Side-chain replacements in a minibinder against PTS sugar transporter subunit IIA

A histidine on a strand, flanked by hydrophobic side chains from nearby helices and loops, marks the binding site on the target, PTS sugar transporter subunit IIA from a Spirochaetaceae bacterium. The binder is a 75-residue minibinder. All structures and effects on binding described here come from computation, not experiment.

Target sequence: MLKEALSQDLVTVGLSVRNKQEVIDALLDMLCSTGKVKDRRQALQDILANEQRMSTGLEQGIAIPHAKTDAVDEMIACVAVSDRKIDFESIDHKPAHIFIMTLSPKGQTGPHMKFLAEVSRLLKDKKAREKVVAARDSAELFELLTG

Starting binder sequence: MRRLTRAERREYYRRLRRLQREAVELAERDDDGELSGAAINIYVAAMRLMLGDEPDLAALRRIEREYRELRRRAQ

Computed backbone of the complex, before any changes:
């Protein structure tokens, strides 16, 4: 499932960002590089609106900014590990450094939910999270996520 | 704060998994996208509790209440 949604180009390490807004912009730029985001401004607006409804900063250093948006025709996702810990306004008040962004079209939910279930299963394990944070490059991170 | 027994911890995680399963089902039935977006947010809120080191029954009850309200709107 993660193999179907991710490619090595949608996985990066050492993301150089300083705050929540820069994280969201960097992740969205990764998704835009696929050519599948028809309207970057709309996608950004939908992500920010969802973030206002609920902070997507989770526990254990993980954040999952996401949105349903007409800016895409299929579910797309990317994963990044930042080079520093970022205040993502998470409920546990701890910073994040593992980021997963998903966009899915309105009216298509199944792939989005399957992706989130796989991510949850993987990142529940502390040893898996430690390996993800320690990944040296995109190829290693991609293999950890999809292997 | 009183620690949960082994049985209470199993029930806590069972309720979380049920909530996630039901949120998926609700999200998949909605063609409009607004209710499914809210259901996905319920799923992610439950995921946060699954990731936490200690059960948080108050948070679980709040998410369950939010889900029931969302389900009523979906009818």
């Amino acid at each position: 499932m993660l193999k179907e949604a991710l490619s090595q180009d949608l996985v990066t390490v050492g993301l150089s960002v300083r705050n929540k807004q820069e994280v969201i912009d960097a992740l969205l730029d990764m998704l835009c590089s696929t050519g599948k985001v028809k309207d970057r401004r709309q996608a950004l607006q939908d992500i920010l609106a969802n973030e206002q409804r609920m902070s997507t900063g989770l526990e254990q250093g993980i954040a999952i900014p996401h949105a349903k948006t007409d800016a895409v025709d299929e579910m797309i996702a990317c994963v990044a590990v930042s080079d520093r810990k970022i205040d993502f306004e998470s409920i546990d008040h701890k910073p994040a450094h593992i980021f997963i962004m998903t966009l899915s079209p309105k009216g298509q939910t199944g792939p989005h939910m399957k992706f989130l279930a796989e991510v949850s299963r993987l990142l529940k394990d502390k040893k898996a999270r430690e390996k993800v944070v320690a990944a040296r490059d995109s190829a290693e991170l991609f293999e950890l996520l999809t292997g | 704060m009183r620690r949960l027994t082994r049985a209470e911890r199993r029930e806590y995680y069972r309720r979380l998994r049920r909530l996630q399963r039901e949120a998926v089902e609700l999200a998949e039935r909605d063609d409009d996208g607004e209710l499914s977006g809210a259901a996905i947010n319920i799923y992610v809120a439950a995921m946060r509790l699954m990731l936490g080191d200690e059960p948080d029954l108050a948070a679980l009850r709040r998410i369950e209440r939010e889900y029931r309200e969302l389900r009523r709107r979906a009818q």

Binder helix 2 lies across the site, where its N41 hydrogen-bonds to that histidine, H66, and to target N50. Binder helix 1 reaches target T109 and M113. Each variant is made from, and compared with, the best design so far, called the working design.

1. L51→V reduces predicted target engagement. Binder L51, in helix 2, rests against target L58 and I62, and its backbone hydrogen-bonds to target Q60. With valine, the binder cannot be placed reliably, so new contacts are unknown. The shorter, β-branched side chain may not reach the hydrophobic pair.

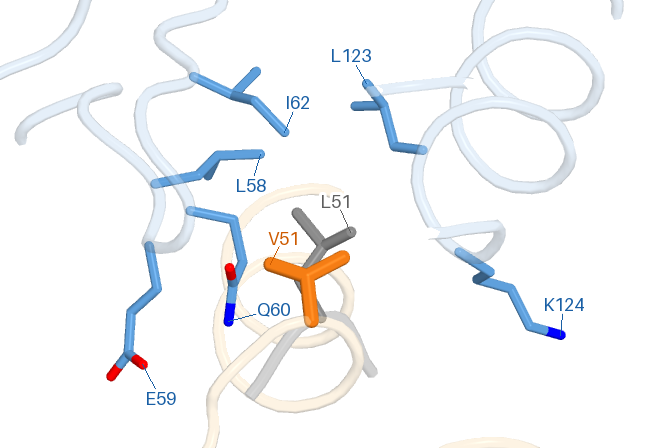
L51→V near target L58, Q60 and I62, with the old side chain gray, the new one orange and target residues blue. Each close-up shows one of several predicted models, with close polar atoms joined by dashes; a bond that most other predictions lack is treated as absent in the text.

2. Upon D32→A, Y43→F and M47→L, the complex is predicted to form less readily. In helix 2, F43 adds target A117 to its partners M113 and L116, while L47 keeps target L58 and S120 but loses I64 and L116. Loop residue 32 loses a marginal contact with target K106, and binder A27 its hydrogen bond to target T109. Reduced reach at 47 is a possible cause, but is not isolated.

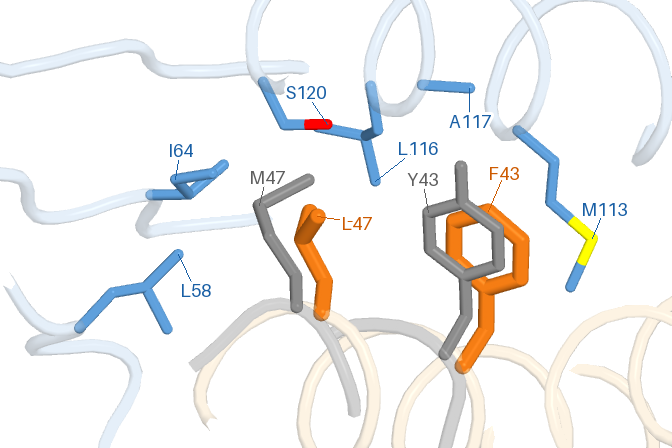
M47→L and Y43→F with target L58, I64, M113 and L116.

3. S36→N is computed to be unfavorable. The helix 2 serine only grazes target K68 and T109, whereas asparagine hydrogen-bonds to T109. Binder M47 meanwhile shifts from target L116 to V119, so the new bond may come at the cost of disturbed packing.

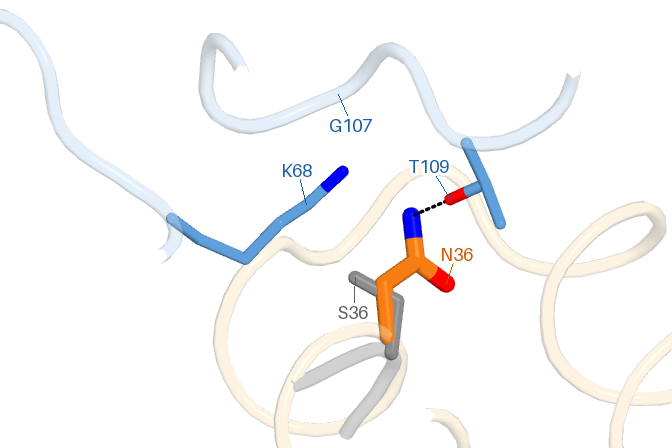
S36→N with target K68, G107 and T109.

4. Versus the working design, S36→A with L51→K is predicted to bind far worse. No dependable binding position emerges. Lysine brings a charge to a position that faces target L58 and I62, a likelier cause than the lost serine hydroxyl, although the two are not separated.

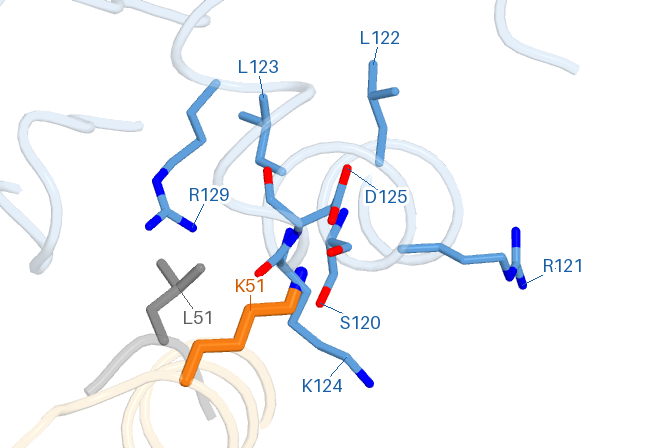
L51→K, with the variant laid onto the earlier design's pose, near target L123, K124 and R129.

5. With V44→A, M47→S and D53→P, the binder is expected to bind far worse. Its placement becomes uncertain. The replacements shrink the side chains covering target M54, L58, H66 and I64, and remove the loop aspartate that hydrogen-bonds to target Q60. Any of these losses could contribute.

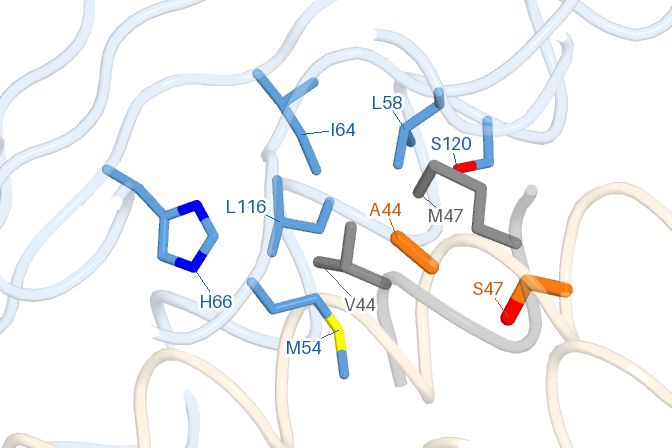
V44→A and M47→S with target M54, L58, I64 and H66.

6. According to the model, M47→Y, R48→Y and L51→W greatly decrease binding. The complex has no trustworthy arrangement. All three helix 2 positions originally touch target L58, and R48 also forms a salt bridge with target E59. Crowding by the rings and loss of that charge pair are both possible causes.

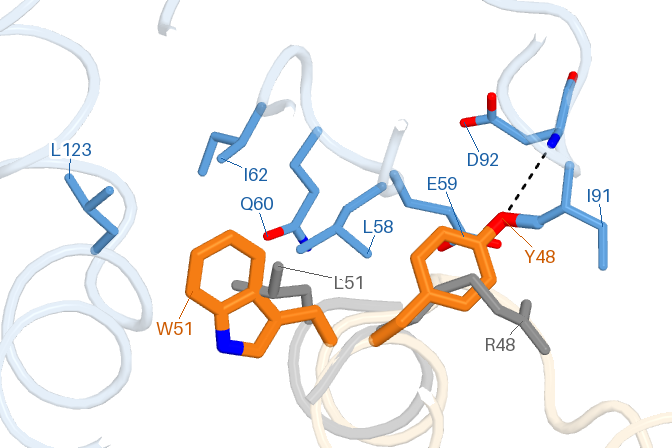
R48→Y and L51→W with target L58, E59, I62 and I91.

7. M47→F improves predicted target engagement. The ring retains target L58, I64 and S120 while giving up L116, and binder L51 gains packing against target E59 and Q60. A rigid, nonpolar ring probably fills this hydrophobic patch better than flexible methionine. This variant becomes the working design.

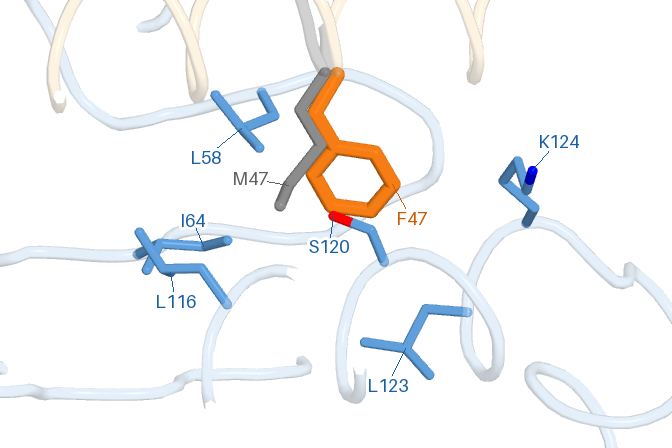
M47→F with target L58, I64, L116 and S120.

8. Upon Q20→M, the complex is predicted to form far less readily. Q20, in helix 1, only brushes target S120, and methionine finds no lasting partner. Binder R48 also loses its packing against target E59. These small changes do not explain so large a drop.

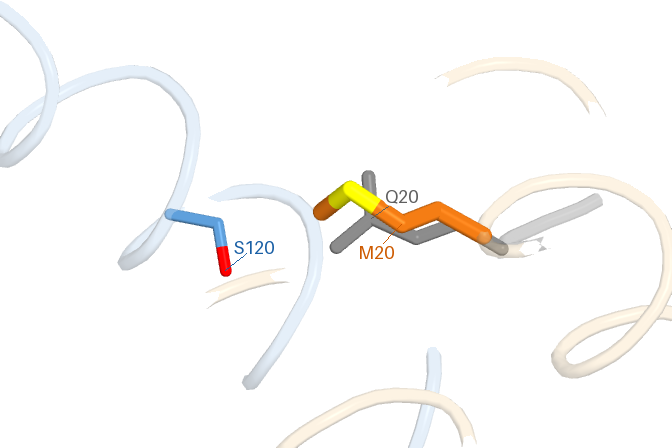
Q20→M with target S120.

9. D30→E with R48→T is computed to be strongly unfavorable. At the end of helix 1, E30 loses the aspartate's faint contacts with target K106 and T109. T48 touches target L58 and I91 and, like binder G52, hydrogen-bonds to target E59, but the salt bridge disappears. Binder L51 also stops packing against target Q60. The neutral bonds may be poor substitutes for the charge pair, though neither replacement is tested alone.

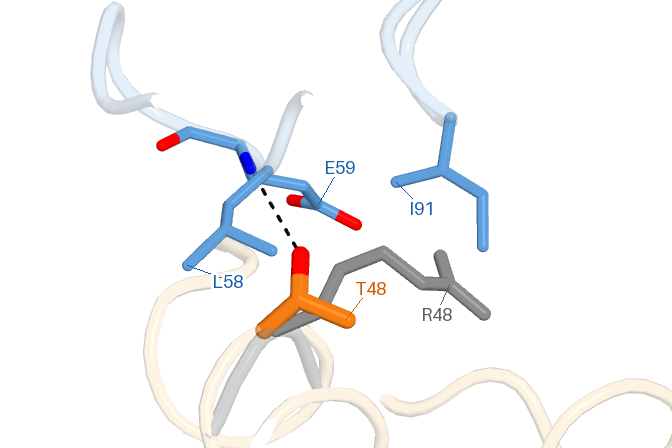
R48→T with target L58, E59 and I91.

10. Versus the working design, Q20→E, V44→I and F47→L together are predicted to bind worse. E20 gains a salt bridge with target K124, and binder Y43 a hydrogen bond to target S120. However, I44 trades target L58 and H66 for L116, and L47 trades target I64 for K124. The polar gains apparently do not offset the altered central packing.

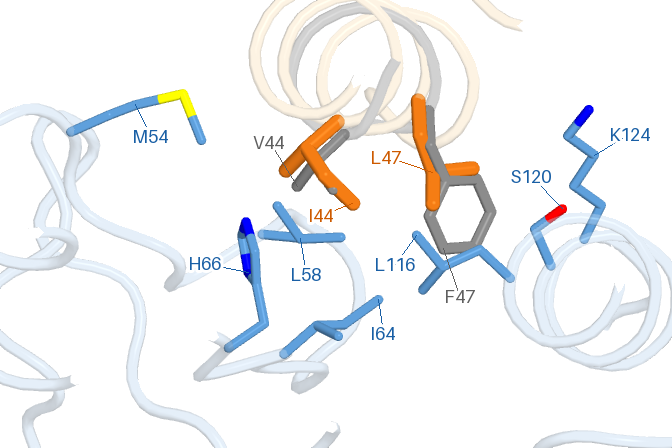
F47→L and V44→I with target L58, I64, H66 and K124.

11. With Y43→H, the binder is expected to bind far worse. Histidine keeps target M113 and L116 and adds A117, while binder Q20 gains a hydrogen bond to target S120. Lost contacts therefore offer no explanation. Burying a more polar ring against this nonpolar helix face may be costly.

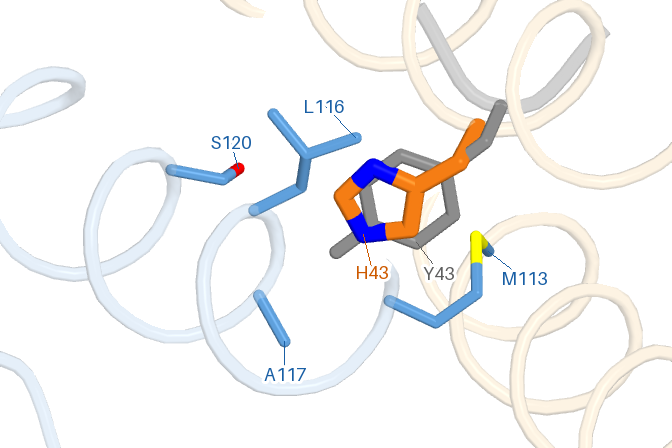
Y43→H with target M113, L116 and A117.

12. According to the model, I40→A decreases binding. In helix 2, isoleucine fits against target H66, K68, H112 and M113, whereas alanine only skims the area. Binder V44 and F47 pick up target L116 and K124, respectively, but this probably cannot compensate for the vacated space.

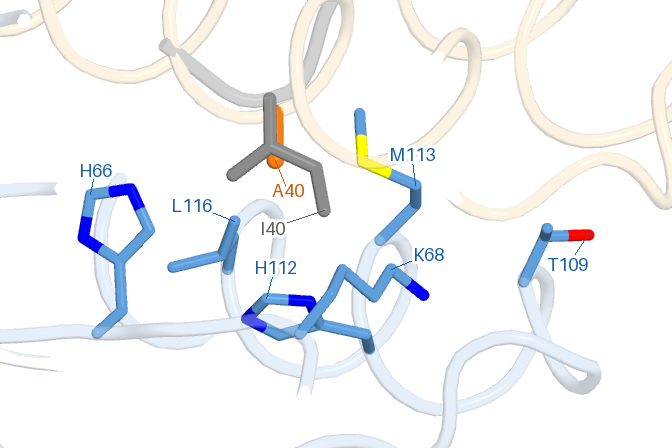
I40→A with target H66, K68, H112 and M113.

13. E28→I with Y43→F improves predicted target engagement. In helix 1, I28 settles against target T109 and G110, which glutamate hardly reaches. F43 extends from target M113 and L116 to A117 and S120. Binder D31 gains a salt bridge with target K68 and hydrogen bonds to T109 and the G107 backbone. Both replacements add nonpolar character, but neither can be credited alone, and Y43→F also appears in the unfavorable variant 2. This variant becomes the working design.

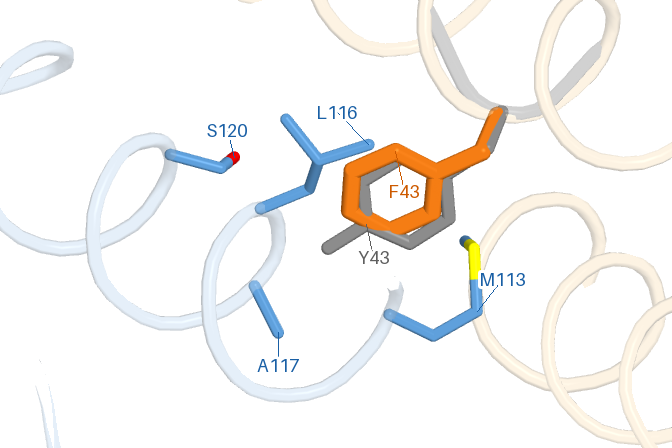
Y43→F with target M113, L116, A117 and S120.

14. Upon Q20→N and L51→V, the complex is predicted to form far less readily. The binder has no well-defined position. L51 by now lies along target L58, E59, Q60 and I62, and its loss is suspect given variant 1. The shorter amide at 20, near target S120, may also contribute.

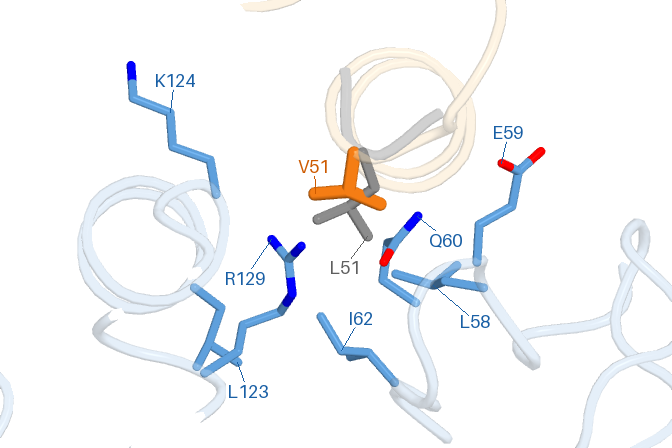
L51→V with target L58, E59, Q60 and I62.

15. R48→K with L51→H is computed to be strongly unfavorable. The binding geometry is again unresolved. Lysine preserves the charge facing target E59 but lacks arginine's broad hydrogen-bonding head, and histidine puts a polar ring beside target L58 and I62. Either could be responsible.

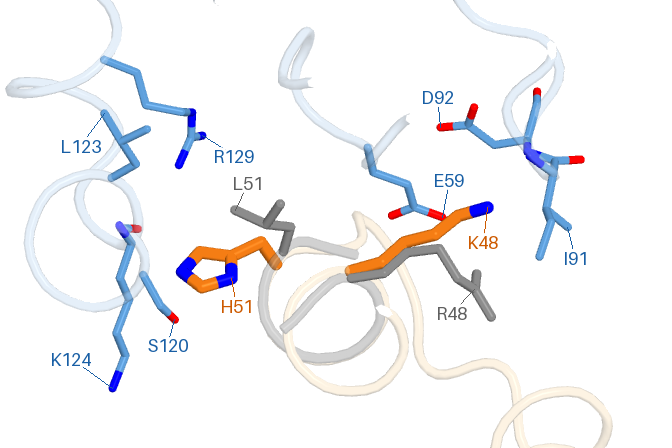
L51→H and R48→K with target E59, I91, L123 and K124.

16. Versus the working design, Q20→M, V24→S and G52→A together are predicted to bind better. M20 remains marginal at target S120, and S24 in helix 1 keeps valine's contact with target M113. Loop residue A52 sits against target E59, which glycine only grazes, while binder F43 loses target S120. The added methyl may help, but no replacement is isolated. Since Q20→M alone is strongly unfavorable in variant 8, context appears to matter. This variant becomes the working design.

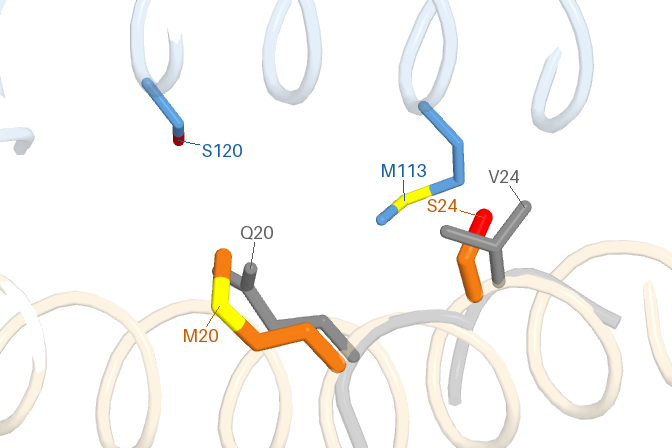
V24→S and Q20→M with target M113 and S120.

17. With D32→Y and F47→Y, the binder is expected to bind far worse. Y32 finds no stable partner. Y47 hydrogen-bonds to the backbone of target S120 but loses I64. Binder S36 gains hydrogen bonds to target K68 and T109, while binder I40 loses target H112 and binder R48 its packing against target E59. The hydroxyl may draw the ring away from the hydrophobic patch, although Y32 cannot be excluded. The working design stands.

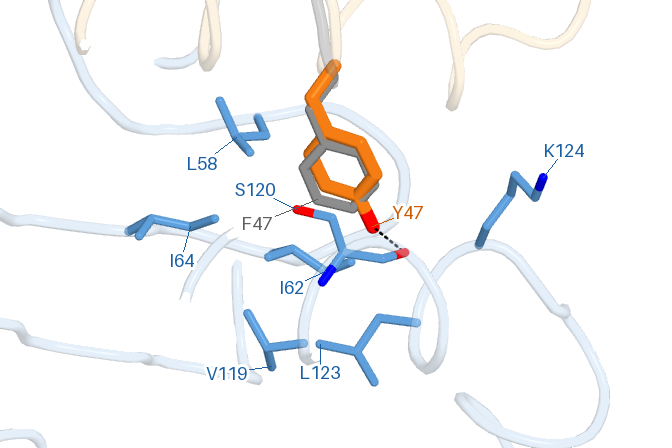
F47→Y with target L58, I64 and S120.

The best design overall is variant 16, which carries Q20→M, V24→S, E28→I, Y43→F, M47→F and G52→A. It is predicted to bind far better than the starting design, with a confidently modelled interface.

Final binder sequence: MRRLTRAERREYYRRLRRLMREASELAIRDDDGELSGAAINIFVAAFRLMLADEPDLAALRRIEREYRELRRRAQ

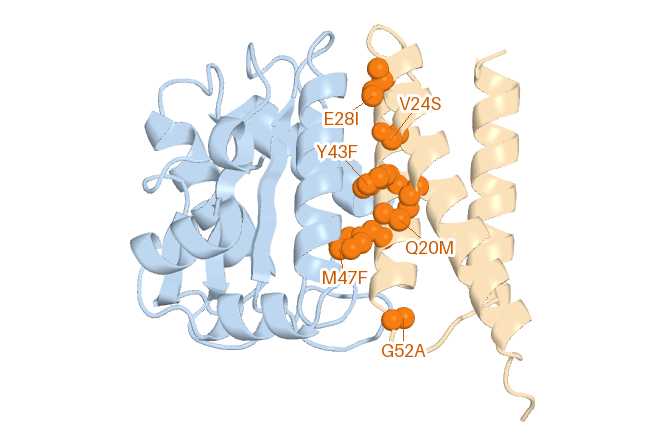
The final complex, with the target pale blue, the binder pale orange and side chains that differ from the start shown as orange spheres.

The predictions favor a nonpolar face on binder helix 2. Single replacements support phenylalanine at 47 over target L58 and I64, leucine at 51 against target L58 and I62, and isoleucine at 40 beside target H112 and M113. Position 43 appears to need a hydrophobic ring over target M113 and L116. With less direct evidence, the predictions favor V44 over target M54 and H66, R48 beside target E59, I28 against target T109 and G110, and A52 at target E59.

Polar contacts border this face. Binder D31 pairs with target K68, N41 with target N50 and H66, and D53 with target Q60, though none is tested alone. The predictions disfavor shortening residue 40 or 51, placing histidine at 43, and combinations that put polar groups at 47 or 51 or replace R48. They also caution against gaining a hydrogen bond at the expense of hydrophobic packing.